The target is a MEDS domain-containing protein from Nitrososphaeria.

Target sequence: MSAEKAAASYRPVKFIDRMEGNNNHIVLLYDNPEYADLMIARYLLNGLEKGESCIFFTPDEPETIEGRLSAQGIDVDSYKRTDSLRIHRIERSDEGKLDALGTLKRIGKESTIGMKPPYRFVGRTITDIESKEGMQLGLALEKTAHEHFEEFGCSQMCYYDISRIEQSRRDEWIKGLLKSHHHVIYASEPDKAVAFETMLLEDENEE

Starting minibinder sequence: MPTKEEKLKESLEEMLKFLSGPSDKIAELIEKLRKKVSPVTAVALIIAIAVSQKNGSEEEIKKIIEDILEKNR

This is the structural model for those sequences.
Amino acid sequence: MSAEKAAASYRPVKFIDRMEGNNNHIVLLYDNPEYADLMIARYLLNGLEKGESCIFFTPDEPETIEGRLSAQGIDVDSYKRTDSLRIHRIERSDEGKLDALGTLKRIGKESTIGMKPPYRFVGRTITDIESKEGMQLGLALEKTAHEHFEEFGCSQMCYYDISRIEQSRRDEWIKGLLKSHHHVIYASEPDKAVAFETMLLEDENEE
Amino acid sequence: MPTKEEKLKESLEEMLKFLSGPSDKIAELIEKLRKKVSPVTAVALIIAIAVSQKNGSEEEIKKIIEDILEKNR
């Protein structure tokens, strides 16, 4: 079975393919790495095929990410040669604790030097989602990014392996992530996968 | 043409099916609670429980139920 045929049958793919414009802040929640990779690669390829400048942030060696994207059918070498795709390894930093917005602006500026808008980002700026402190910083960065998202003028998919979040805190962390993004994808087995706009979840009795 | 409320209801009903089988009691509880909690809370709980079911512990599921009841008295 071809990767294209498998992608077409996975329900959240249509949600990603129908997404238009920029100013899309997307959270990918997953407990199945295979389907997470499918969604990440589909999102990224959609941008690359439109001629967008795409930036992938990872805690892993870039070669590992290149291999995973290539396995999903992306011609990574070609897109890197044209500087349409960059893969940045995340350096550990507690910088966002003191100035979340300044940190986000610096990272966005540094990662895109020499590229042309529109920009499409994959990943997040914090690597530790297992500790209380790491998730507190991560949620603060996500909230700040969301509150100022129009200023960035980009599309971004932040991904989280929610099986790594301690069970007693999992619902609380997911709630925070749902409140800080425009779109949510839960990538699990096909019979448990869903995607929708988080505006659907907002209270209607707001002034 | 579906309203926001109809879309939300349809999405929650589909998501509650993630909890079928041994977790039928949890799905029934969440259905009763969704009128008492915000939509974002309901979705977060359903996903959190679905993940916990894959890890397989009845004790974890019981703790989730107890926590839901405590938080939403």
């Amino acid at each position: 079975m071809s990767a294209e045929k498998a992608a077409a049958s996975y329900r959240p793919v249509k949600f990603i393919d129908r997404m238009e414009g920029n100013n899309n802040h997307i959270v990918l929640l997953y407990d199945n790495p295979e389907y997470a990779d499918l969604m990440i690669a589909r999102y990224l390829l959609n941008g690359l095929e439109k001629g967008e400048s795409c930036i992938f942030f990872t805690p892993d060696e870039p070669e590992t990410i290149e291999g995973r994207l290539s396995a999903q059918g992306i011609d990574v070498d070609s897109y890197k040669r044209t500087d349409s795709l960059r893969i940045h390894r995340i350096e550990r930093s507690d910088e966002g604790k003191l100035d979340a917005l300044g940190t986000l602006k610096r990272i966005g500026k540094e990662s895109t030097i020499g590229m042309k808008p529109p920009y499409r980002f994959v990943g997040r700026t914090i690597t530790d989602i297992e500790s209380k402190e790491g998730m507190q910083l991560g949620l603060a960065l996500e909230k700040t990014a969301h509150e100022h998202f129009e200023e960035f003028g980009c599309s971004q998919m932040c991904y989280y392996d929610i099986s790594r979040i301690e069970q007693s805190r999992r619902d609380e962390w997911i709630k925070g992530l749902l409140k800080s993004h425009h779109h949510v994808i839960y990538a699990s087995e096909p019979d448990k996968a869903v995607a929708f706009e988080t505006m659907l979840l907002e209270d209607e009795n707001e002034e | 043409m579906p309203t926001k409320e109809e879309k939300l209801k349809e999405s929650l009903e589909e998501m509650l099916k993630f909890l079928s089988g041994p977790s039928d009691k949890i799905a029934e509880l969440i259905e009763k609670l969704r009128k008492k909690v915000s939509p974002v809370t309901a979705v977060a709980l359903i996903i959190a429980i679905a993940v916990s079911q894959k890890n397989g512990s009845e004790e974890e599921i019981k703790k989730i139920i107890e926590d839901i009841l405590e938080k939403n008295r």

All structures and binding outcomes here are computational predictions, and none has been measured.

## Mutant 1

The pair p.Lys7Arg + p.Leu45Val is predicted to leave the binder about as sticky as the starting design. In helix 1, Lys7 lies against the target's Leu200, whereas arginine finds no steady partner. In helix 3, the shorter Val45 only grazes the target's Asp171. Neither substitution is kept.

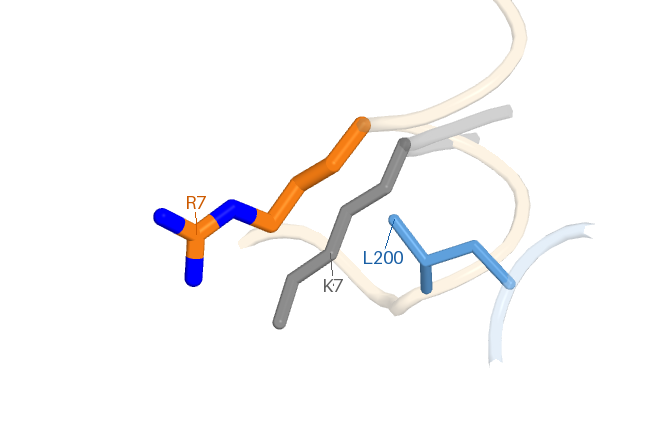
Close-up of p.Lys7Arg by target Leu200, with the old side chain gray, the new one orange and target residues blue. Throughout, dashed lines are the polar contacts of just the one model drawn; the text counts only contacts that most of the models share.

## Mutant 2

With p.Ser38Asn + p.Val51Tyr, predicted affinity falls sharply. Loop position 38 has no steady contact either way. Val51, in helix 3, nestles among the target's Asp31, Ile162, Ser163, Arg170 and Tyr186. Tyrosine loses Tyr186, and binder neighbors Ser52 and Lys54 each lose a hydrogen bond, suggesting that the ring is too bulky.

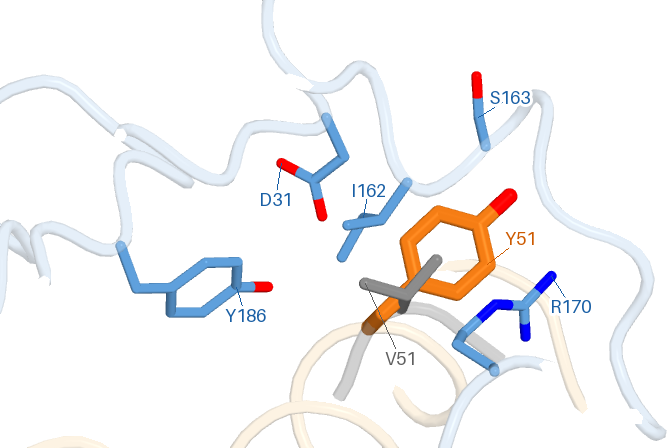
p.Val51Tyr among target Asp31, Ile162, Ser163, Arg170 and Tyr186.

## Mutant 3

The computed effect of p.Val40Leu + p.Glu60Arg + p.Ile64Val is strongly unfavorable. Leu40 keeps valine's contacts with the target's Lys175, Leu178, Lys179 and Leu201. In helix 4, Val64 loses isoleucine's contact with target Gln167, while position 60 reverses charge without a steady partner before or after. The individual contributions cannot be separated.

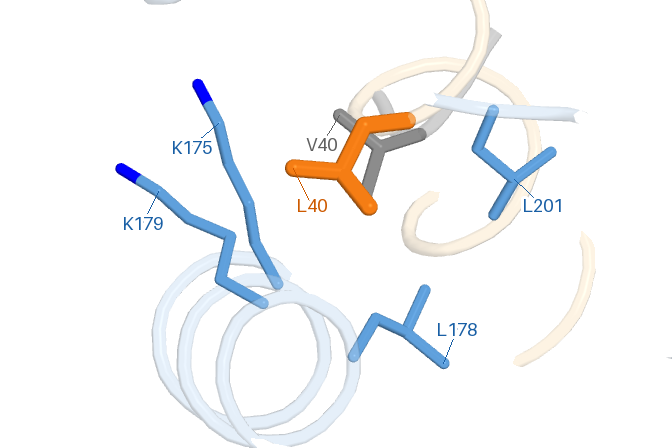
p.Val40Leu beside target Lys175, Leu178, Lys179 and Leu201.

## Mutant 4

In the model, p.Lys7Arg + p.Leu8Val + p.Ser11Leu seems to help binding. Ser11 hardly reaches the target, but leucine packs against its Val194, Phe196 and Leu200. Arg7 retains the Leu200 contact, and Val8 settles there more firmly than Leu8 did. Covering this hydrophobic patch plausibly explains the gain, though no substitution is tested alone. All three carry forward as the working design.

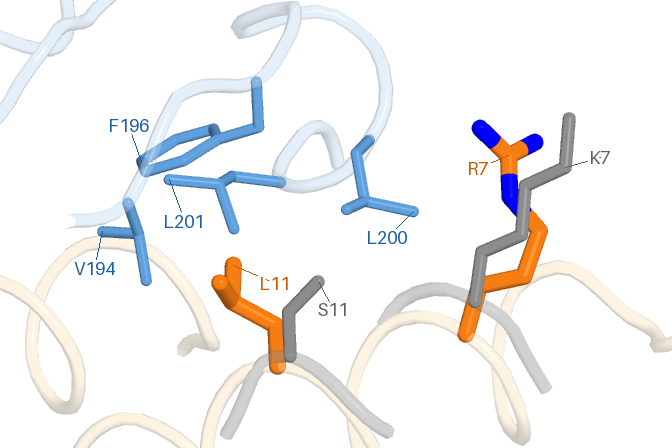
p.Ser11Leu and p.Lys7Arg near target Val194, Phe196, Leu200 and Leu201.

## Mutant 5

Adding p.Ala44Leu + p.Val51Ile makes the binder no more or less sticky in the prediction. Leu44, in helix 3, meets the target's Ile174 and Lys175 just as alanine does. Ile51 keeps target Ile162 and Arg170 but loses Ser163. These larger aliphatic side chains appear tolerated, and the working design is unchanged.

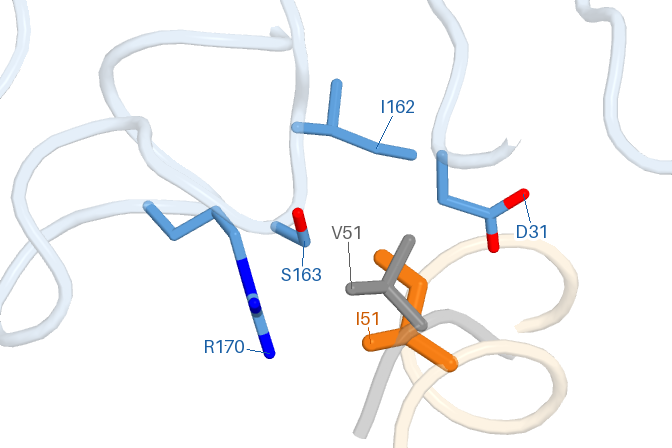
p.Val51Ile near target Asp31, Ile162, Ser163 and Arg170.

## Mutant 6

With p.Phe18His + p.Ile68His, modelled affinity stays about where it was. Phe18, in helix 1, rests on the target's Tyr186, Lys192, Ala193 and Val194. Histidine keeps the first two and hydrogen-bonds to Ser188 and the Lys192 backbone. In helix 4, His68 adds a hydrogen bond to target Asp171. The polar gains may merely offset lost packing, and neither substitution is kept.

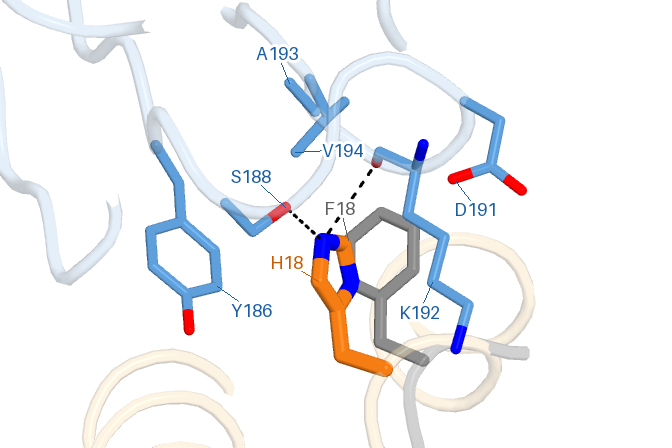
p.Phe18His beside target Tyr186, Ser188 and Asp191 through Val194.

## Mutant 7

For p.Thr41Tyr + p.Val51Gln + p.Glu60Gln, the predicted effect is severely unfavorable. No reliable bound arrangement emerges, so the new contacts are unknown. In the working design, Thr41 hydrogen-bonds to target Lys175, Val51 packs against Ile162, and Glu60 now forms a salt bridge with Arg170. Added bulk, buried polarity or the missing charge could each be responsible.

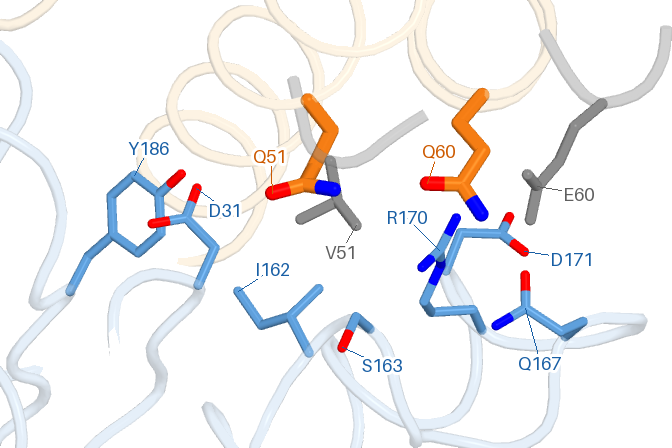
p.Val51Gln and p.Glu60Gln near target Asp31, Ile162, Arg170 and Tyr186.

## Mutant 8

Computationally, p.Phe18Leu + p.Ile68Gln looks neutral for binding. Leu18 holds the target's Tyr186 and Lys192 while giving up Ala193 and Val194, and Gln68 only brushes its Asp171. Position 18 apparently does not require an aromatic ring. The working design stays.

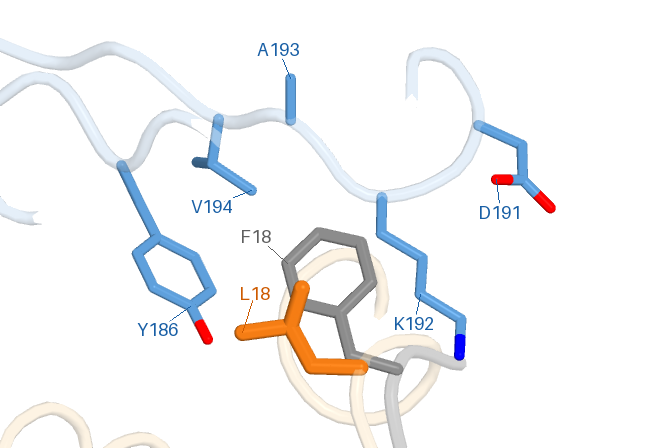
p.Phe18Leu beside target Tyr186 and Asp191 through Val194.

## Mutant 9

The set p.Glu14Leu + p.Val40Ser + p.Ala50Gly leaves predicted stickiness about the same. Leu14, in helix 1, gains packing on the target's Tyr10 and Val194, while Ser40 retains only Leu201 among valine's partners. Position 50 skims target Tyr186 either way. Gains on one helix may balance losses on the other, and nothing is carried forward.

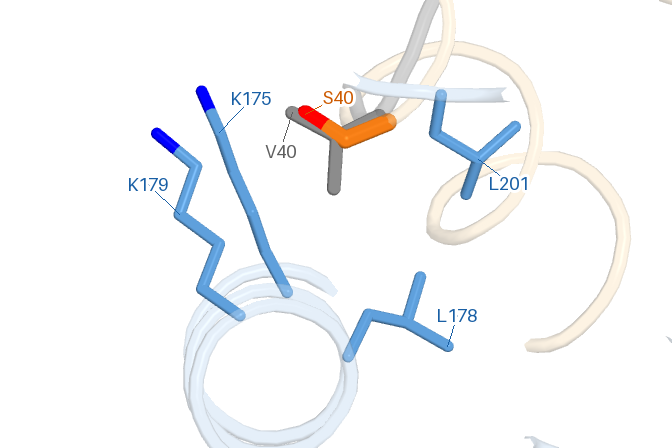
p.Val40Ser beside target Lys175, Leu178, Lys179 and Leu201.

## Mutant 10

With p.Leu45Val + p.Asp67Asn, predicted affinity rises. Val45 grazes target Asp171, where Leu45 has no steady contact in the working design, and position 67 has no steady partner either way. Elsewhere, binder Val51 and Lys54 regain contacts with target Asp31. The substituted residues' own contacts do not explain the gain, and Val45 brought none in mutant 1. Both substitutions join the working design.

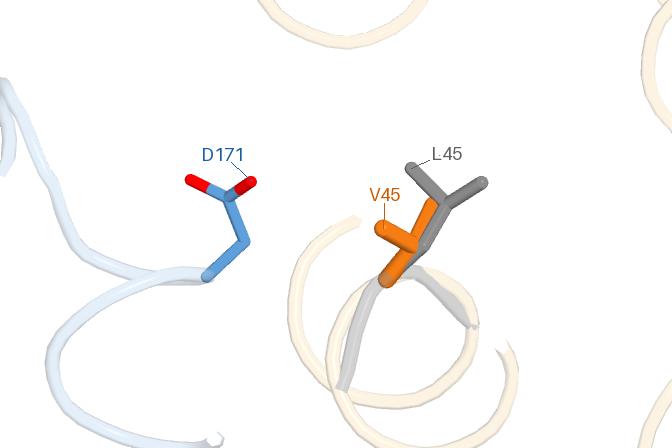
p.Leu45Val beside target Asp171.

## Mutant 11

The modelled effect of p.Arg7Glu + p.Val43Phe + p.Ala44Lys is heavily unfavorable. The complex cannot be placed with confidence. Beforehand, Arg7 lies on target Leu200, Val43 on Leu178 and Leu201, and Ala44 on Ile174 and Lys175. Phenylalanine may overfill its site, lysine may be repelled by Lys175, or glutamate may suit the target's acidic tail poorly.

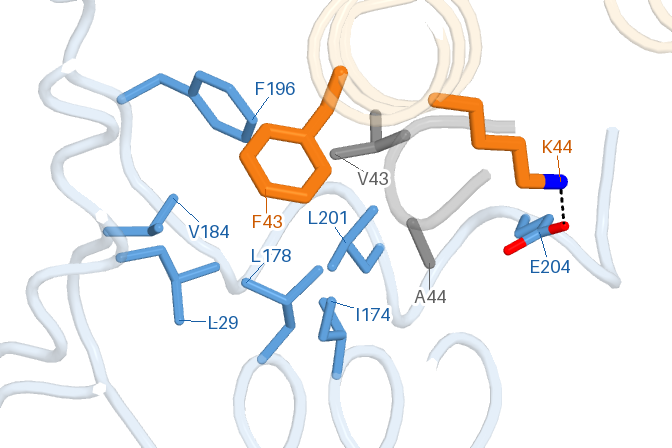
p.Val43Phe and p.Ala44Lys near target Ile174, Leu178, Phe196 and Leu201.

## Mutant 12

In the prediction, p.Val40Ser + p.Lys54Ser + p.Asn55Asp hurts binding badly. Again there is no trustworthy pose. Lys54, in helix 3, normally forms salt bridges with the target's Asp31 and Glu189, whereas Asn55 only brushes its Ser163 and Arg170. Since Ser40 was tolerated in mutant 9, suspicion falls on removing a positive charge and adding a negative one near those acids.

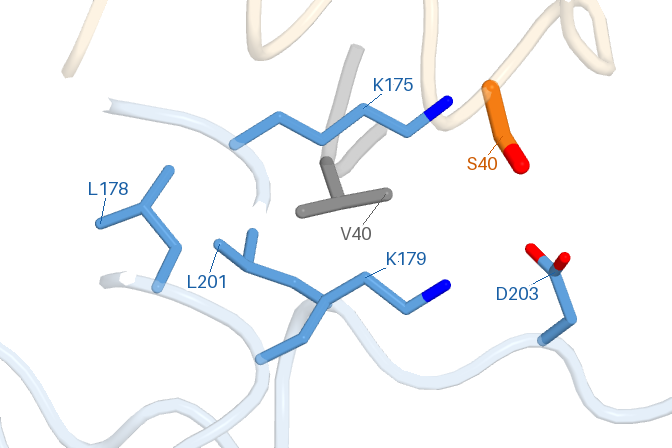
p.Val40Ser, laid onto the earlier design's pose, near target Lys175, Leu178, Lys179 and Leu201.

## Mutant 13

The pair p.Arg7Tyr + p.Glu60Thr is expected to render the binder less sticky. Tyr7 keeps target Leu200 and adds Tyr10 and a hydrogen bond to the Glu197 backbone, but binder Val8, Met15 and Val40 each lose a hydrophobic contact. Thr60 gives up the salt bridge with target Arg170. Either loss could outweigh the new contacts.

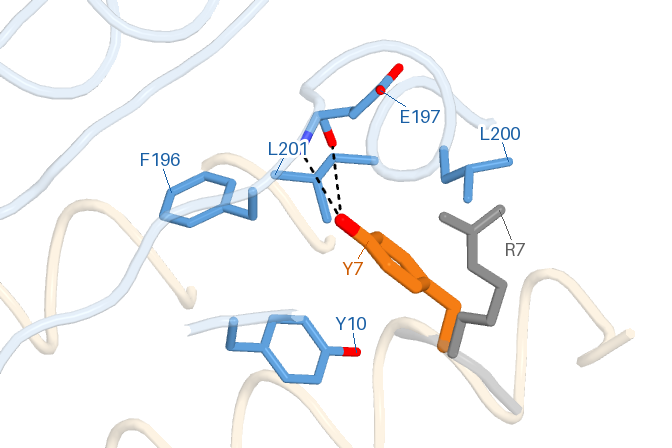
p.Arg7Tyr near target Tyr10, Phe196, Glu197, Leu200 and Leu201.

## Mutant 14

With p.Arg7Tyr + p.Glu14Arg + p.Val51Gly, computed affinity falls. Tyr7 again reaches target Tyr10, accompanied by the same hydrophobic losses. Arg14 trades glutamate's salt bridge with target Arg11 for packing on Tyr10 and Val194. Gly51 leaves valine's site nearly empty and may also loosen helix 3.

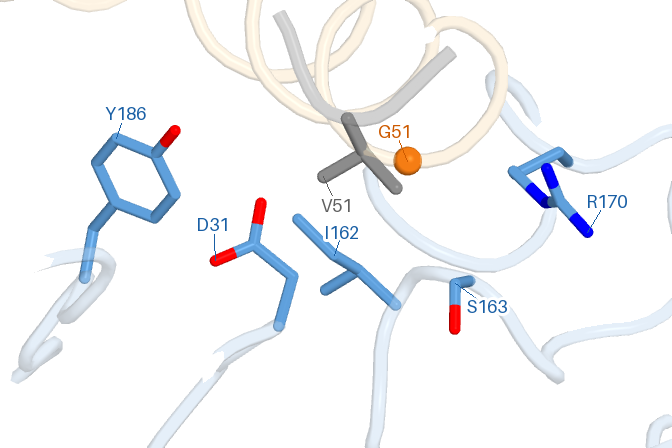
p.Val51Gly among target Asp31, Ile162, Ser163, Arg170 and Tyr186.

## Mutant 15

The predicted effect of p.Ser52Asp + p.Asn55Arg is unfavorable. Asp52 forms a salt bridge with target Arg170 and packs on Gln167, while Arg55 merely skims Ser163. However, binder Glu14 loses its bridge to target Arg11, and Lys54 its hydrogen bond to the Asp31 backbone. The new charge pair may not repay those losses.

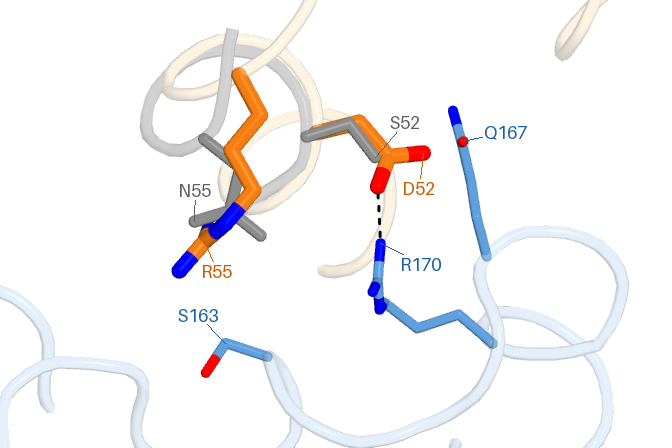
p.Ser52Asp and p.Asn55Arg near target Ser163, Gln167 and Arg170.

## Mutant 16

As modelled, p.Lys4Arg + p.Glu14Asp + p.Ile47Gly seems to hurt binding greatly. Lys4, in helix 1, hydrogen-bonds to the backbone of target Met199 and Glu202, bonds that arginine fails to make. The shorter Asp14 loses the bridge to target Arg11. Gly47 removes isoleucine's packing on target Ile174 and Tyr186, probably leaving a cavity. All three losses may contribute.

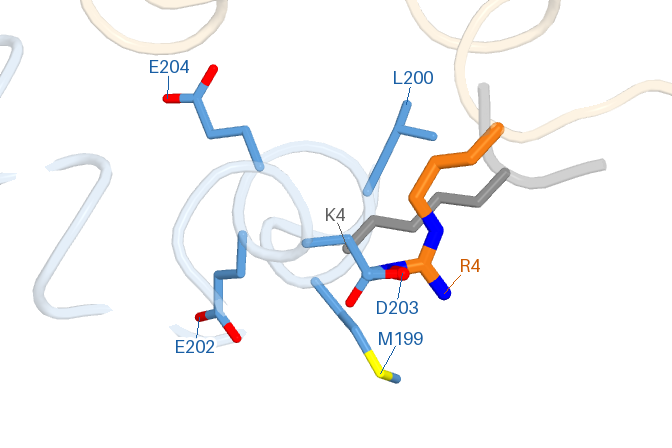
p.Lys4Arg near target Met199, Leu200, Glu202, Asp203 and Glu204.

## Mutant 17

The pair p.Leu11Met + p.Ala48Leu is predicted to make the binder far less sticky. Met11 keeps target Phe196 and adds Tyr10. Ala48 sits against the target's Arg170 and Asp171, and leucine also reaches Ile174, which binder Ile47 then loses. Binder Val43 and Val51 lose contacts too, suggesting that the extra bulk displaces helix 3.

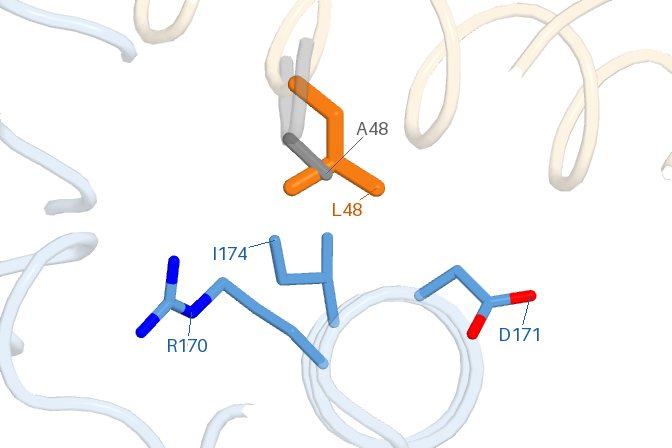
p.Ala48Leu against target Arg170, Asp171 and Ile174.

## Final design

The best design overall is mutant 10, carrying p.Lys7Arg + p.Leu8Val + p.Ser11Leu + p.Leu45Val + p.Asp67Asn. It is predicted to bind far better than the starting design, with a confidently modelled interface.

Final sequence: MPTKEERVKELLEEMLKFLSGPSDKIAELIEKLRKKVSPVTAVAVIIAIAVSQKNGSEEEIKKIIENILEKNR

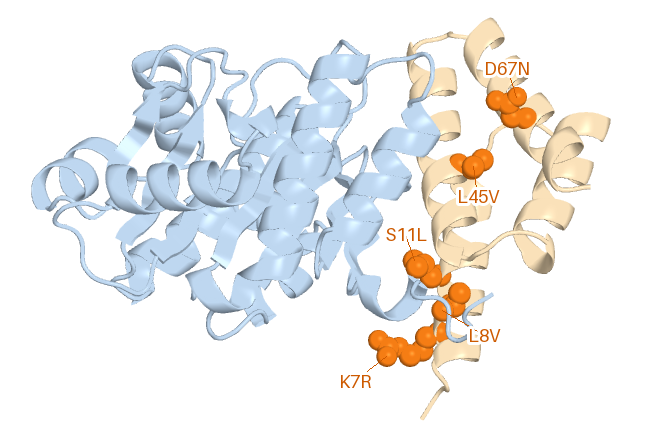
The whole final complex, with the target pale blue, the binder pale orange and side chains that differ from the start as orange spheres.

## What the target wants

The predictions favor a snug, largely hydrophobic face on binder helices 1 and 3, although grouped substitutions make each position's role an inference. On helix 1, Val8, Leu11 and Met15 cover the target's Leu200, Phe196 and Val194, with Arg7 alongside. Position 18, against target Tyr186, accepts phenylalanine, histidine or leucine.

On helix 3, the predictions favor aliphatic Val43 and Ile47 against target Leu178, Leu201, Ile174 and Tyr186, a small alanine at 48, and valine or isoleucine at 51. Position 40 can tolerate serine, and position 44 leucine.

The favored polar anchors are binder Lys4 to the target backbone at Met199 and Glu202, Thr41 to Lys175, Lys54 to Asp31 and Glu189, and Glu60 to Arg170. Glu14 pairs with target Arg11, though leucine is tolerated there.

The models argue against bulky residues at 43, 48 or 51, glycine at 47 or 51, glutamine at 51, lysine at 44, and glutamate or tyrosine at 7. They also disfavor giving up established anchors, even when new contacts appear in exchange.